# Design review: a minibinder for a flavin reductase domain protein

The starting design is a 63-residue minibinder with three helices followed by two strands. It sits along a strand of its target, a flavin reductase domain protein from Gammaproteobacteria, and reaches a neighbouring helix and loop. All structures and binding effects described here come from modelling, and none is an experimental result.

Target sequence: MTQSTEAAVTMFEGMRRLVSGVCVVTAVDEQGERYAMTATSVTSVSGEPPSLLVCVNQQARLHSAVSHTDFFCINVLAPQHEQVSINCASPEMASSRFTEGAWMNHSDSGVPYLSDAQSVFFCRKSQSMVYGTHTIFVGEVEQTLVAPGEPRALAYINGAYRHL

Starting design: MKTVEEVLEEIKKNALFRYIMSELQGKPESEIDWDEQAEKQKEHVEDLLANGFEYVDGRWVKR

The binder's Trp60 pairs backbone to backbone with target Ser126, while its Asn14 and Gly58 hydrogen bond to target Gln127. The second helix lays Leu16, Phe17, Ile20, Met21 and Leu24 across the target's Gln127, Met129, Tyr131 and Val138. From the third helix, Gln41 and His44 hydrogen bond to target Val130 and Ser128, respectively. The binder's Asp47, Leu48, Asn51, Phe53 and Lys62 gather around target Ser67, His68 and Thr69.

Each variant mutates the current lead, the best binder design so far.

## 1. Asn14Ser, Asp47Ser, Tyr55Thr and Arg59Lys

With these four mutations, predicted affinity is lower, and the starting design remains the lead. The variant cannot be placed reliably on the target. Serine may be too short to keep the hydrogen bonds from Asn14 to target Gln127 and from Asp47 to target His68, but no mutation is tested separately.

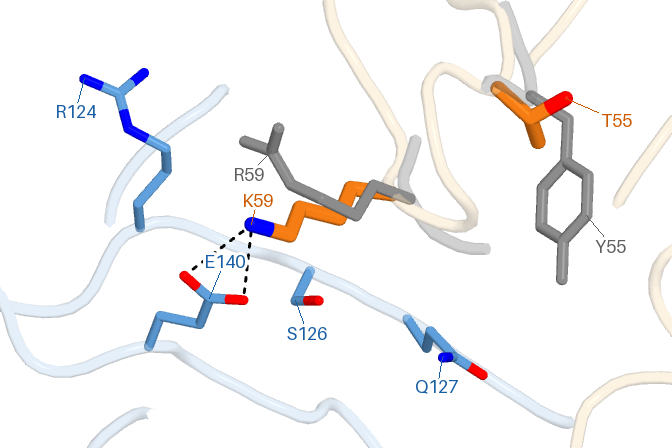
Arg59Lys and Tyr55Thr, with old side chains in gray and new ones in orange, near target Arg124, Ser126, Gln127 and Glu140 in blue. Throughout, dashed lines are the polar contacts of just the one model drawn; the discussion ignores those that don't recur across predictions.

## 2. Leu48Phe and Phe53Tyr

This pair lowers predicted affinity and is dropped. In the lead, Leu48 rests against target Ser67, and Phe53 against target His68 and Thr69. The larger replacements may crowd this patch, although their contacts are uncertain.

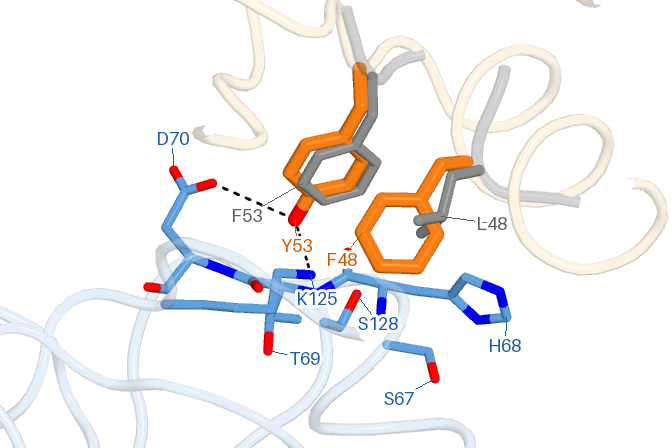
Phe53Tyr and Leu48Phe beside target Ser67, His68, Thr69 and Lys125.

## 3. Leu24Val and Asn51His

Predicted affinity is higher with these two mutations, and the variant becomes the current lead. Val24 keeps the contact with target Tyr131, His51 keeps the one with target His68, and the binder's Gln25 now also meets Tyr131. A smaller residue at 24 may let the helix settle, or histidine may fit better against the target's ring. Either mutation could be responsible.

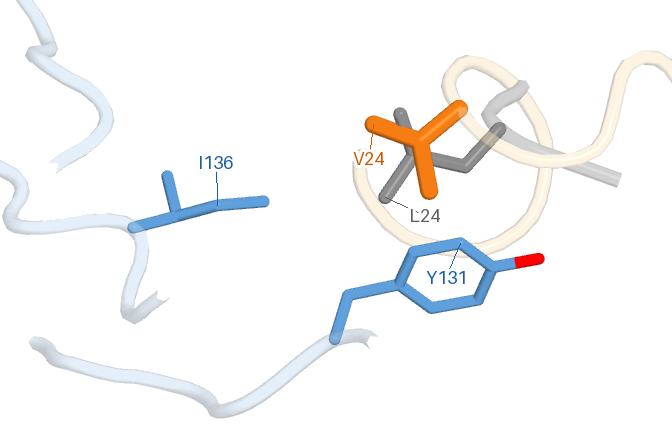
Leu24Val with target Tyr131 and Ile136.

## 4. Gln41Ile

Gln41Ile gives far lower predicted affinity and is discarded. Gln41 lies against target Met129 and Val130 and hydrogen bonds to the Val130 backbone. An isoleucine side chain cannot make that bond, which probably helps explain why no dependable binding mode emerges.

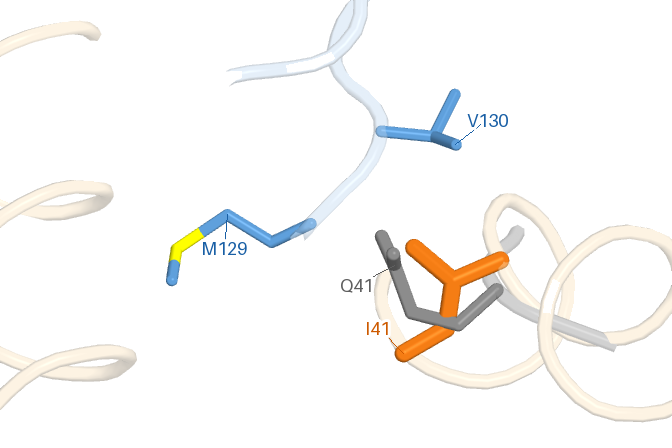
Gln41Ile, overlaid on the earlier design's pose, with target Met129 and Val130.

## 5. Leu16Ala

Predicted affinity is lower for Leu16Ala, so leucine stays. Leu16 covers target Gln127 and Val138, a surface that a lone methyl group probably cannot reach. The variant's placement is unresolved.

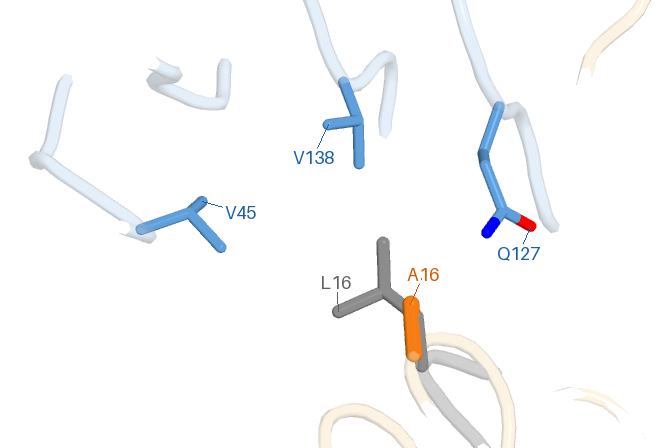
Leu16Ala near target Val45, Gln127 and Val138.

## 6. Gln37Lys and Arg59His

Together these mutations yield lower predicted affinity, and neither is kept. Gln37 only grazes target Tyr131, whereas Arg59 forms a salt bridge with target Glu140 in the current lead. A shorter, mostly neutral histidine would likely give up that bridge, but the modelled complex is unreliable and Lys37 may also contribute.

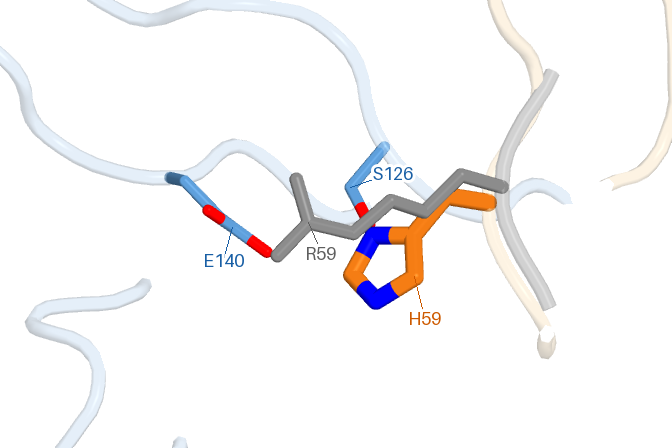
Arg59His with target Ser126 and Glu140.

## 7. Lys62His

Lys62His leaves predicted affinity about the same, and the lead keeps lysine. Lys62 makes a salt bridge with target Glu30 and a hydrogen bond to the backbone of target His68. Histidine instead leans on target Asp70 and hydrogen bonds to it, apparently an even trade.

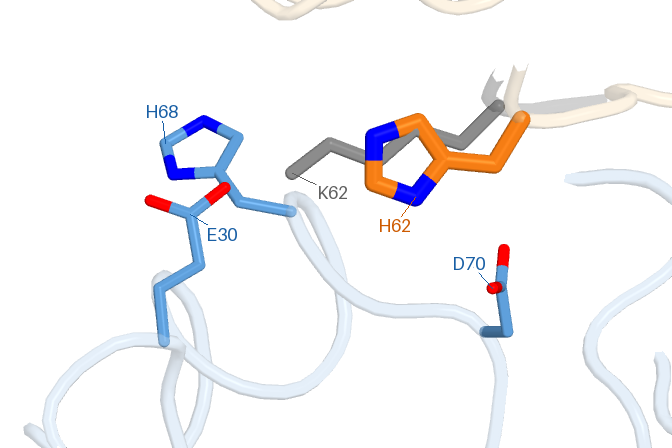
Lys62His among target Glu30, His68 and Asp70.

## 8. Leu48Lys, Phe53Trp, Arg59Thr and Lys62Gly

Predicted affinity is far lower for this set, which is not carried forward. It removes the side chains that pair with target Glu140 and Glu30, puts a charge where leucine met target Ser67, and enlarges the ring beside target His68. Any of these could matter, and there is no trustworthy pose to tell them apart.

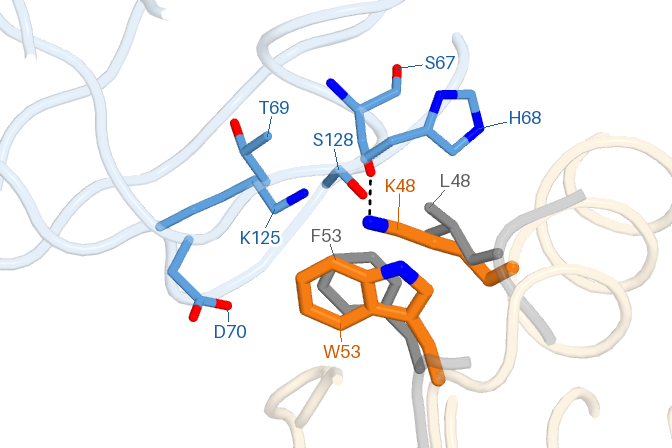
Phe53Trp and Leu48Lys near target Ser67, His68, Thr69 and Lys125.

## 9. Tyr55Phe

Tyr55Phe brings higher predicted affinity and joins the lead. Tyrosine only brushes target Gln127, while phenylalanine sits firmly against it. Removing the hydroxyl plausibly lets the ring approach without burying a polar group.

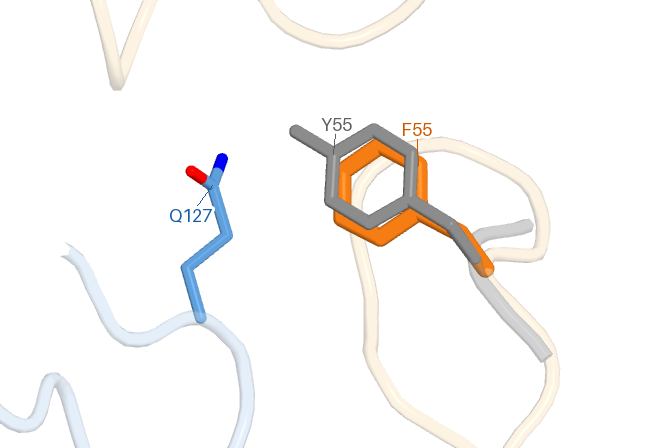
Tyr55Phe beside target Gln127.

## 10. Leu16Ile, Phe17Gln, Leu48Val and Arg59Leu

This combination has far lower predicted affinity and is set aside. Polar glutamine replaces the ring on target Met129, and β-branched residues replace the leucines on target Gln127, Val138 and Ser67. Leu59 also cannot form the salt bridge with target Glu140. The model finds no convincing placement, and the loss cannot be assigned to one mutation.

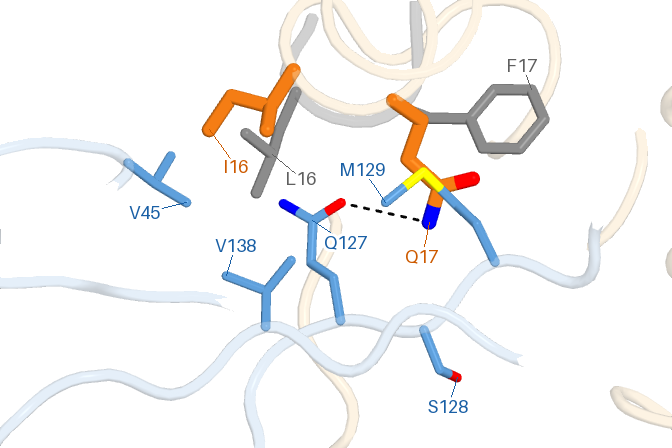
Phe17Gln and Leu16Ile with target Val45, Gln127, Met129 and Val138.

## 11. Tyr19Lys

With Tyr19Lys, predicted affinity is higher, making this variant the current lead. Tyr19 has no persistent contact with the target, and lysine only skims target Val45. So marginal a contact does not explain the gain.

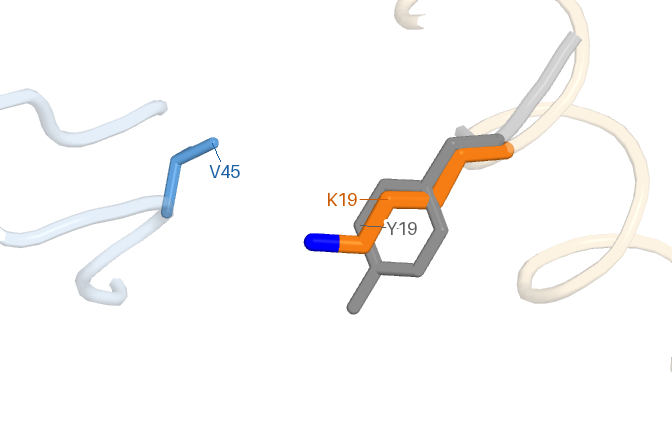
Tyr19Lys near target Val45.

## 12. Met21Ser

Predicted affinity is far lower after Met21Ser, and methionine stays. Met21 spans target Met129 and Tyr131, while serine makes no lasting contact. The small polar side chain probably leaves this hydrophobic patch uncovered.

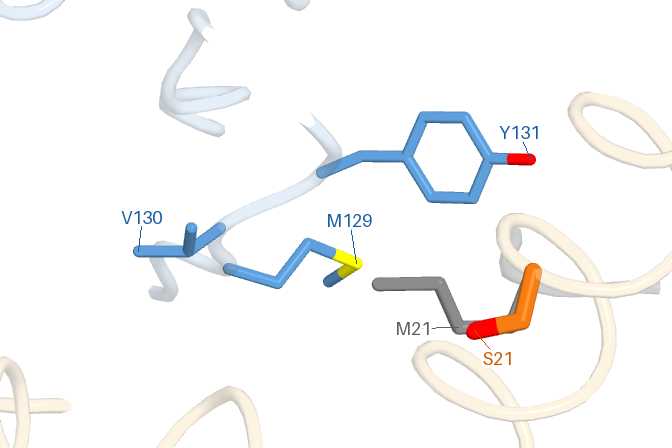
Met21Ser with target Met129, Val130 and Tyr131.

## 13. Ile11Leu

Ile11Leu makes no appreciable difference to predicted affinity, and the lead is unchanged. Ile11, in the first helix, has no regular partner on the target. Leucine just reaches target Gln127, consistent with a position at the rim of the interface.

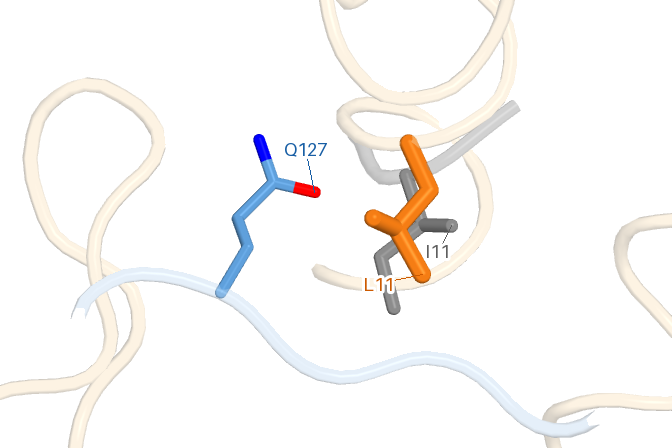
Ile11Leu near target Gln127.

## 14. Phe53Gln

Predicted affinity holds roughly level with Phe53Gln, which is not adopted. Packing against target His68, Thr69 and Lys125 gives way to a hydrogen bond with Lys125. Elsewhere, binder Phe55 loses its packing against target Gln127, and binder Lys62 its bond to target His68. The new hydrogen bond may offset these losses.

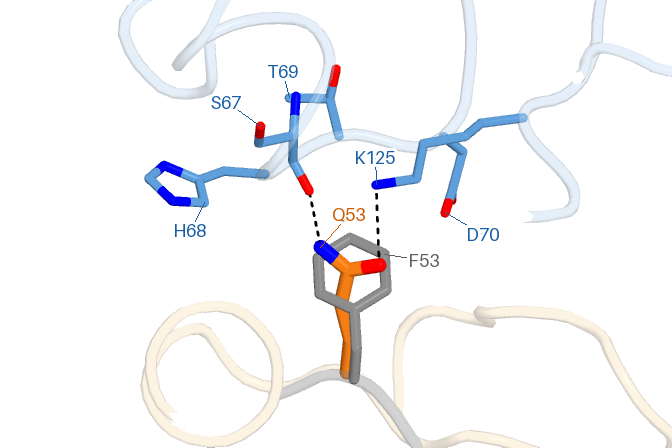
Phe53Gln among target His68, Thr69, Asp70 and Lys125.

## 15. Phe17Met

Phe17Met results in far lower predicted affinity, so the ring is retained. Methionine still meets target Met129 and adds target Gln127, and binder Trp60 gains a hydrogen bond to target Ser128. However, binder Leu16 and Phe55 lose their packing against target Val138 and Gln127, respectively. The rigid ring may organise the surrounding interface in a way a flexible chain cannot.

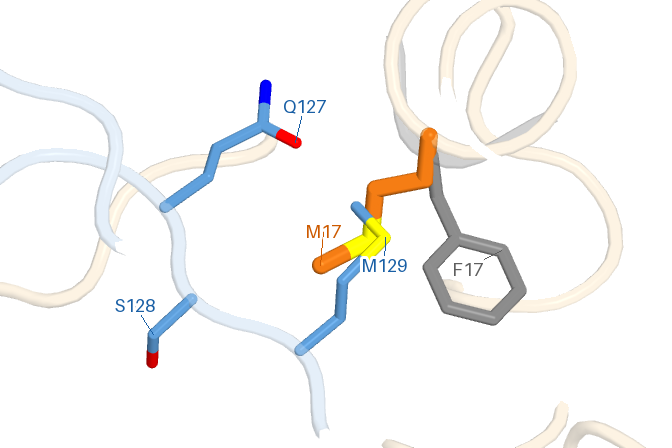
Phe17Met with target Gln127, Ser128 and Met129.

## 16. Met21Ile

For Met21Ile, predicted affinity is lower and the lead stands. Isoleucine loses the contact with target Met129 and scarcely reaches target Tyr131, from which binder Gln25 also slips away. Taken with the serine variant, this suggests that position 21 needs reach as well as hydrophobicity.

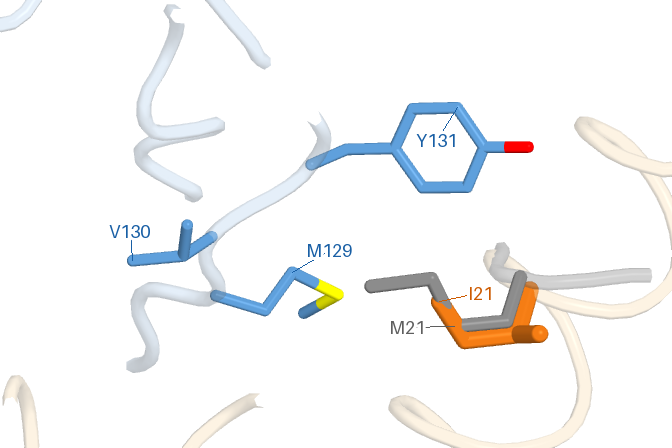
Met21Ile beside target Met129, Val130 and Tyr131.

## 17. Phe17Met and Gly58His

Combining Phe17Met with Gly58His gives far lower predicted affinity, and both are dropped. His58 keeps glycine's backbone hydrogen bond to target Gln127. Met17 meets target Gln127 and Met129, and binder Leu16 and Phe55 lose the same contacts as in variant 15. Phe17Met is probably the main cause, since it produces a large loss alone.

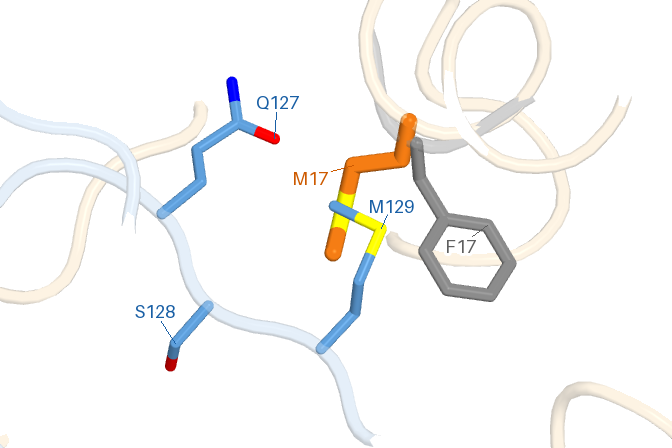
Phe17Met in the double mutant, near target Gln127, Ser128 and Met129.

## 18. Ile11Leu, Gln25Ile, Phe53Met and Arg63Gln

Predicted affinity is higher with these four mutations, and all enter the lead. Met53 stays against target His68 and Thr69 but leaves Lys125. Leu11 grazes target Gln127, Ile25 touches target Tyr131 more lightly than glutamine does, and position 63 has no stable contact either way. Binder Lys62 gains a backbone hydrogen bond to target Asp70, while binder Leu16 comes off target Val138. The new bond may help, but no single mutation can be credited, and Ile11Leu alone is about neutral.

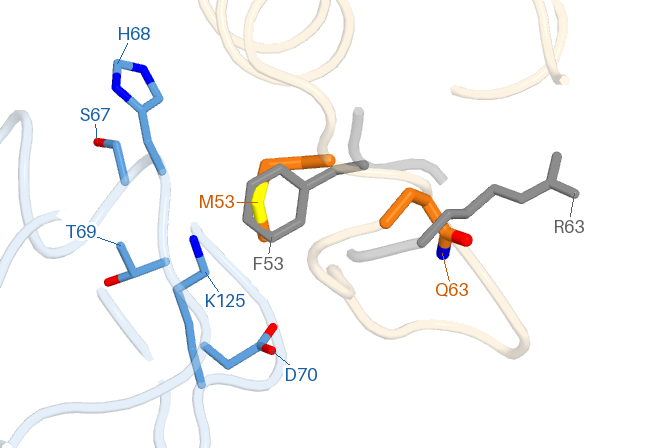
Phe53Met and Arg63Gln with target His68, Thr69, Asp70 and Lys125.

## The final design and what the target wants

Variant 18 is the best design overall, with far higher predicted affinity than the start and a confidently modelled interface. It carries Ile11Leu, Tyr19Lys, Leu24Val, Gln25Ile, Asn51His, Phe53Met, Tyr55Phe and Arg63Gln.

Final design: MKTVEEVLEELKKNALFRKIMSEVIGKPESEIDWDEQAEKQKEHVEDLLAHGMEFVDGRWVKQ

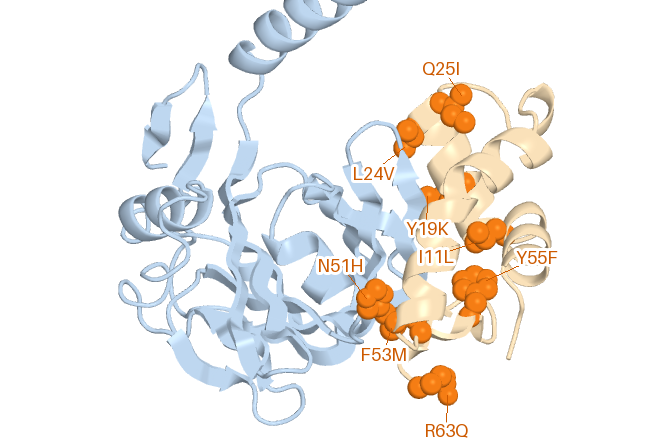
The final complex, with the target in pale blue, the binder in pale orange and side chains that differ from the start as orange spheres.

The predictions favor hydrophobic cover over the target strand from Gln127 to Tyr131. On the binder, that means leucine at 16, an aromatic ring at 17, a long nonpolar chain at 21 and phenylalanine rather than tyrosine at 55, with Ile20 and Val24 alongside. They also favor a side chain at 41, such as glutamine, that can hydrogen bond to the backbone of target Val130. The binder's Asn14, His44, Gly58 and Trp60 supply further hydrogen bonds to this strand in both the starting and final designs.

Around target His68, which binder Asp47 and His51 engage through hydrogen bonds, there appears to be more freedom. Binder position 53 accepts phenylalanine, glutamine or, with other changes, methionine, and position 62 accepts lysine or histidine.

The predictions argue against shrinking Leu16, replacing the Phe17 ring, shortening Met21 or making Gln41 nonpolar. Every variant that alters Leu48 or Arg59, or enlarges the ring at 53, also has lower predicted affinity. Those changes only appear in combinations, so their individual costs remain uncertain.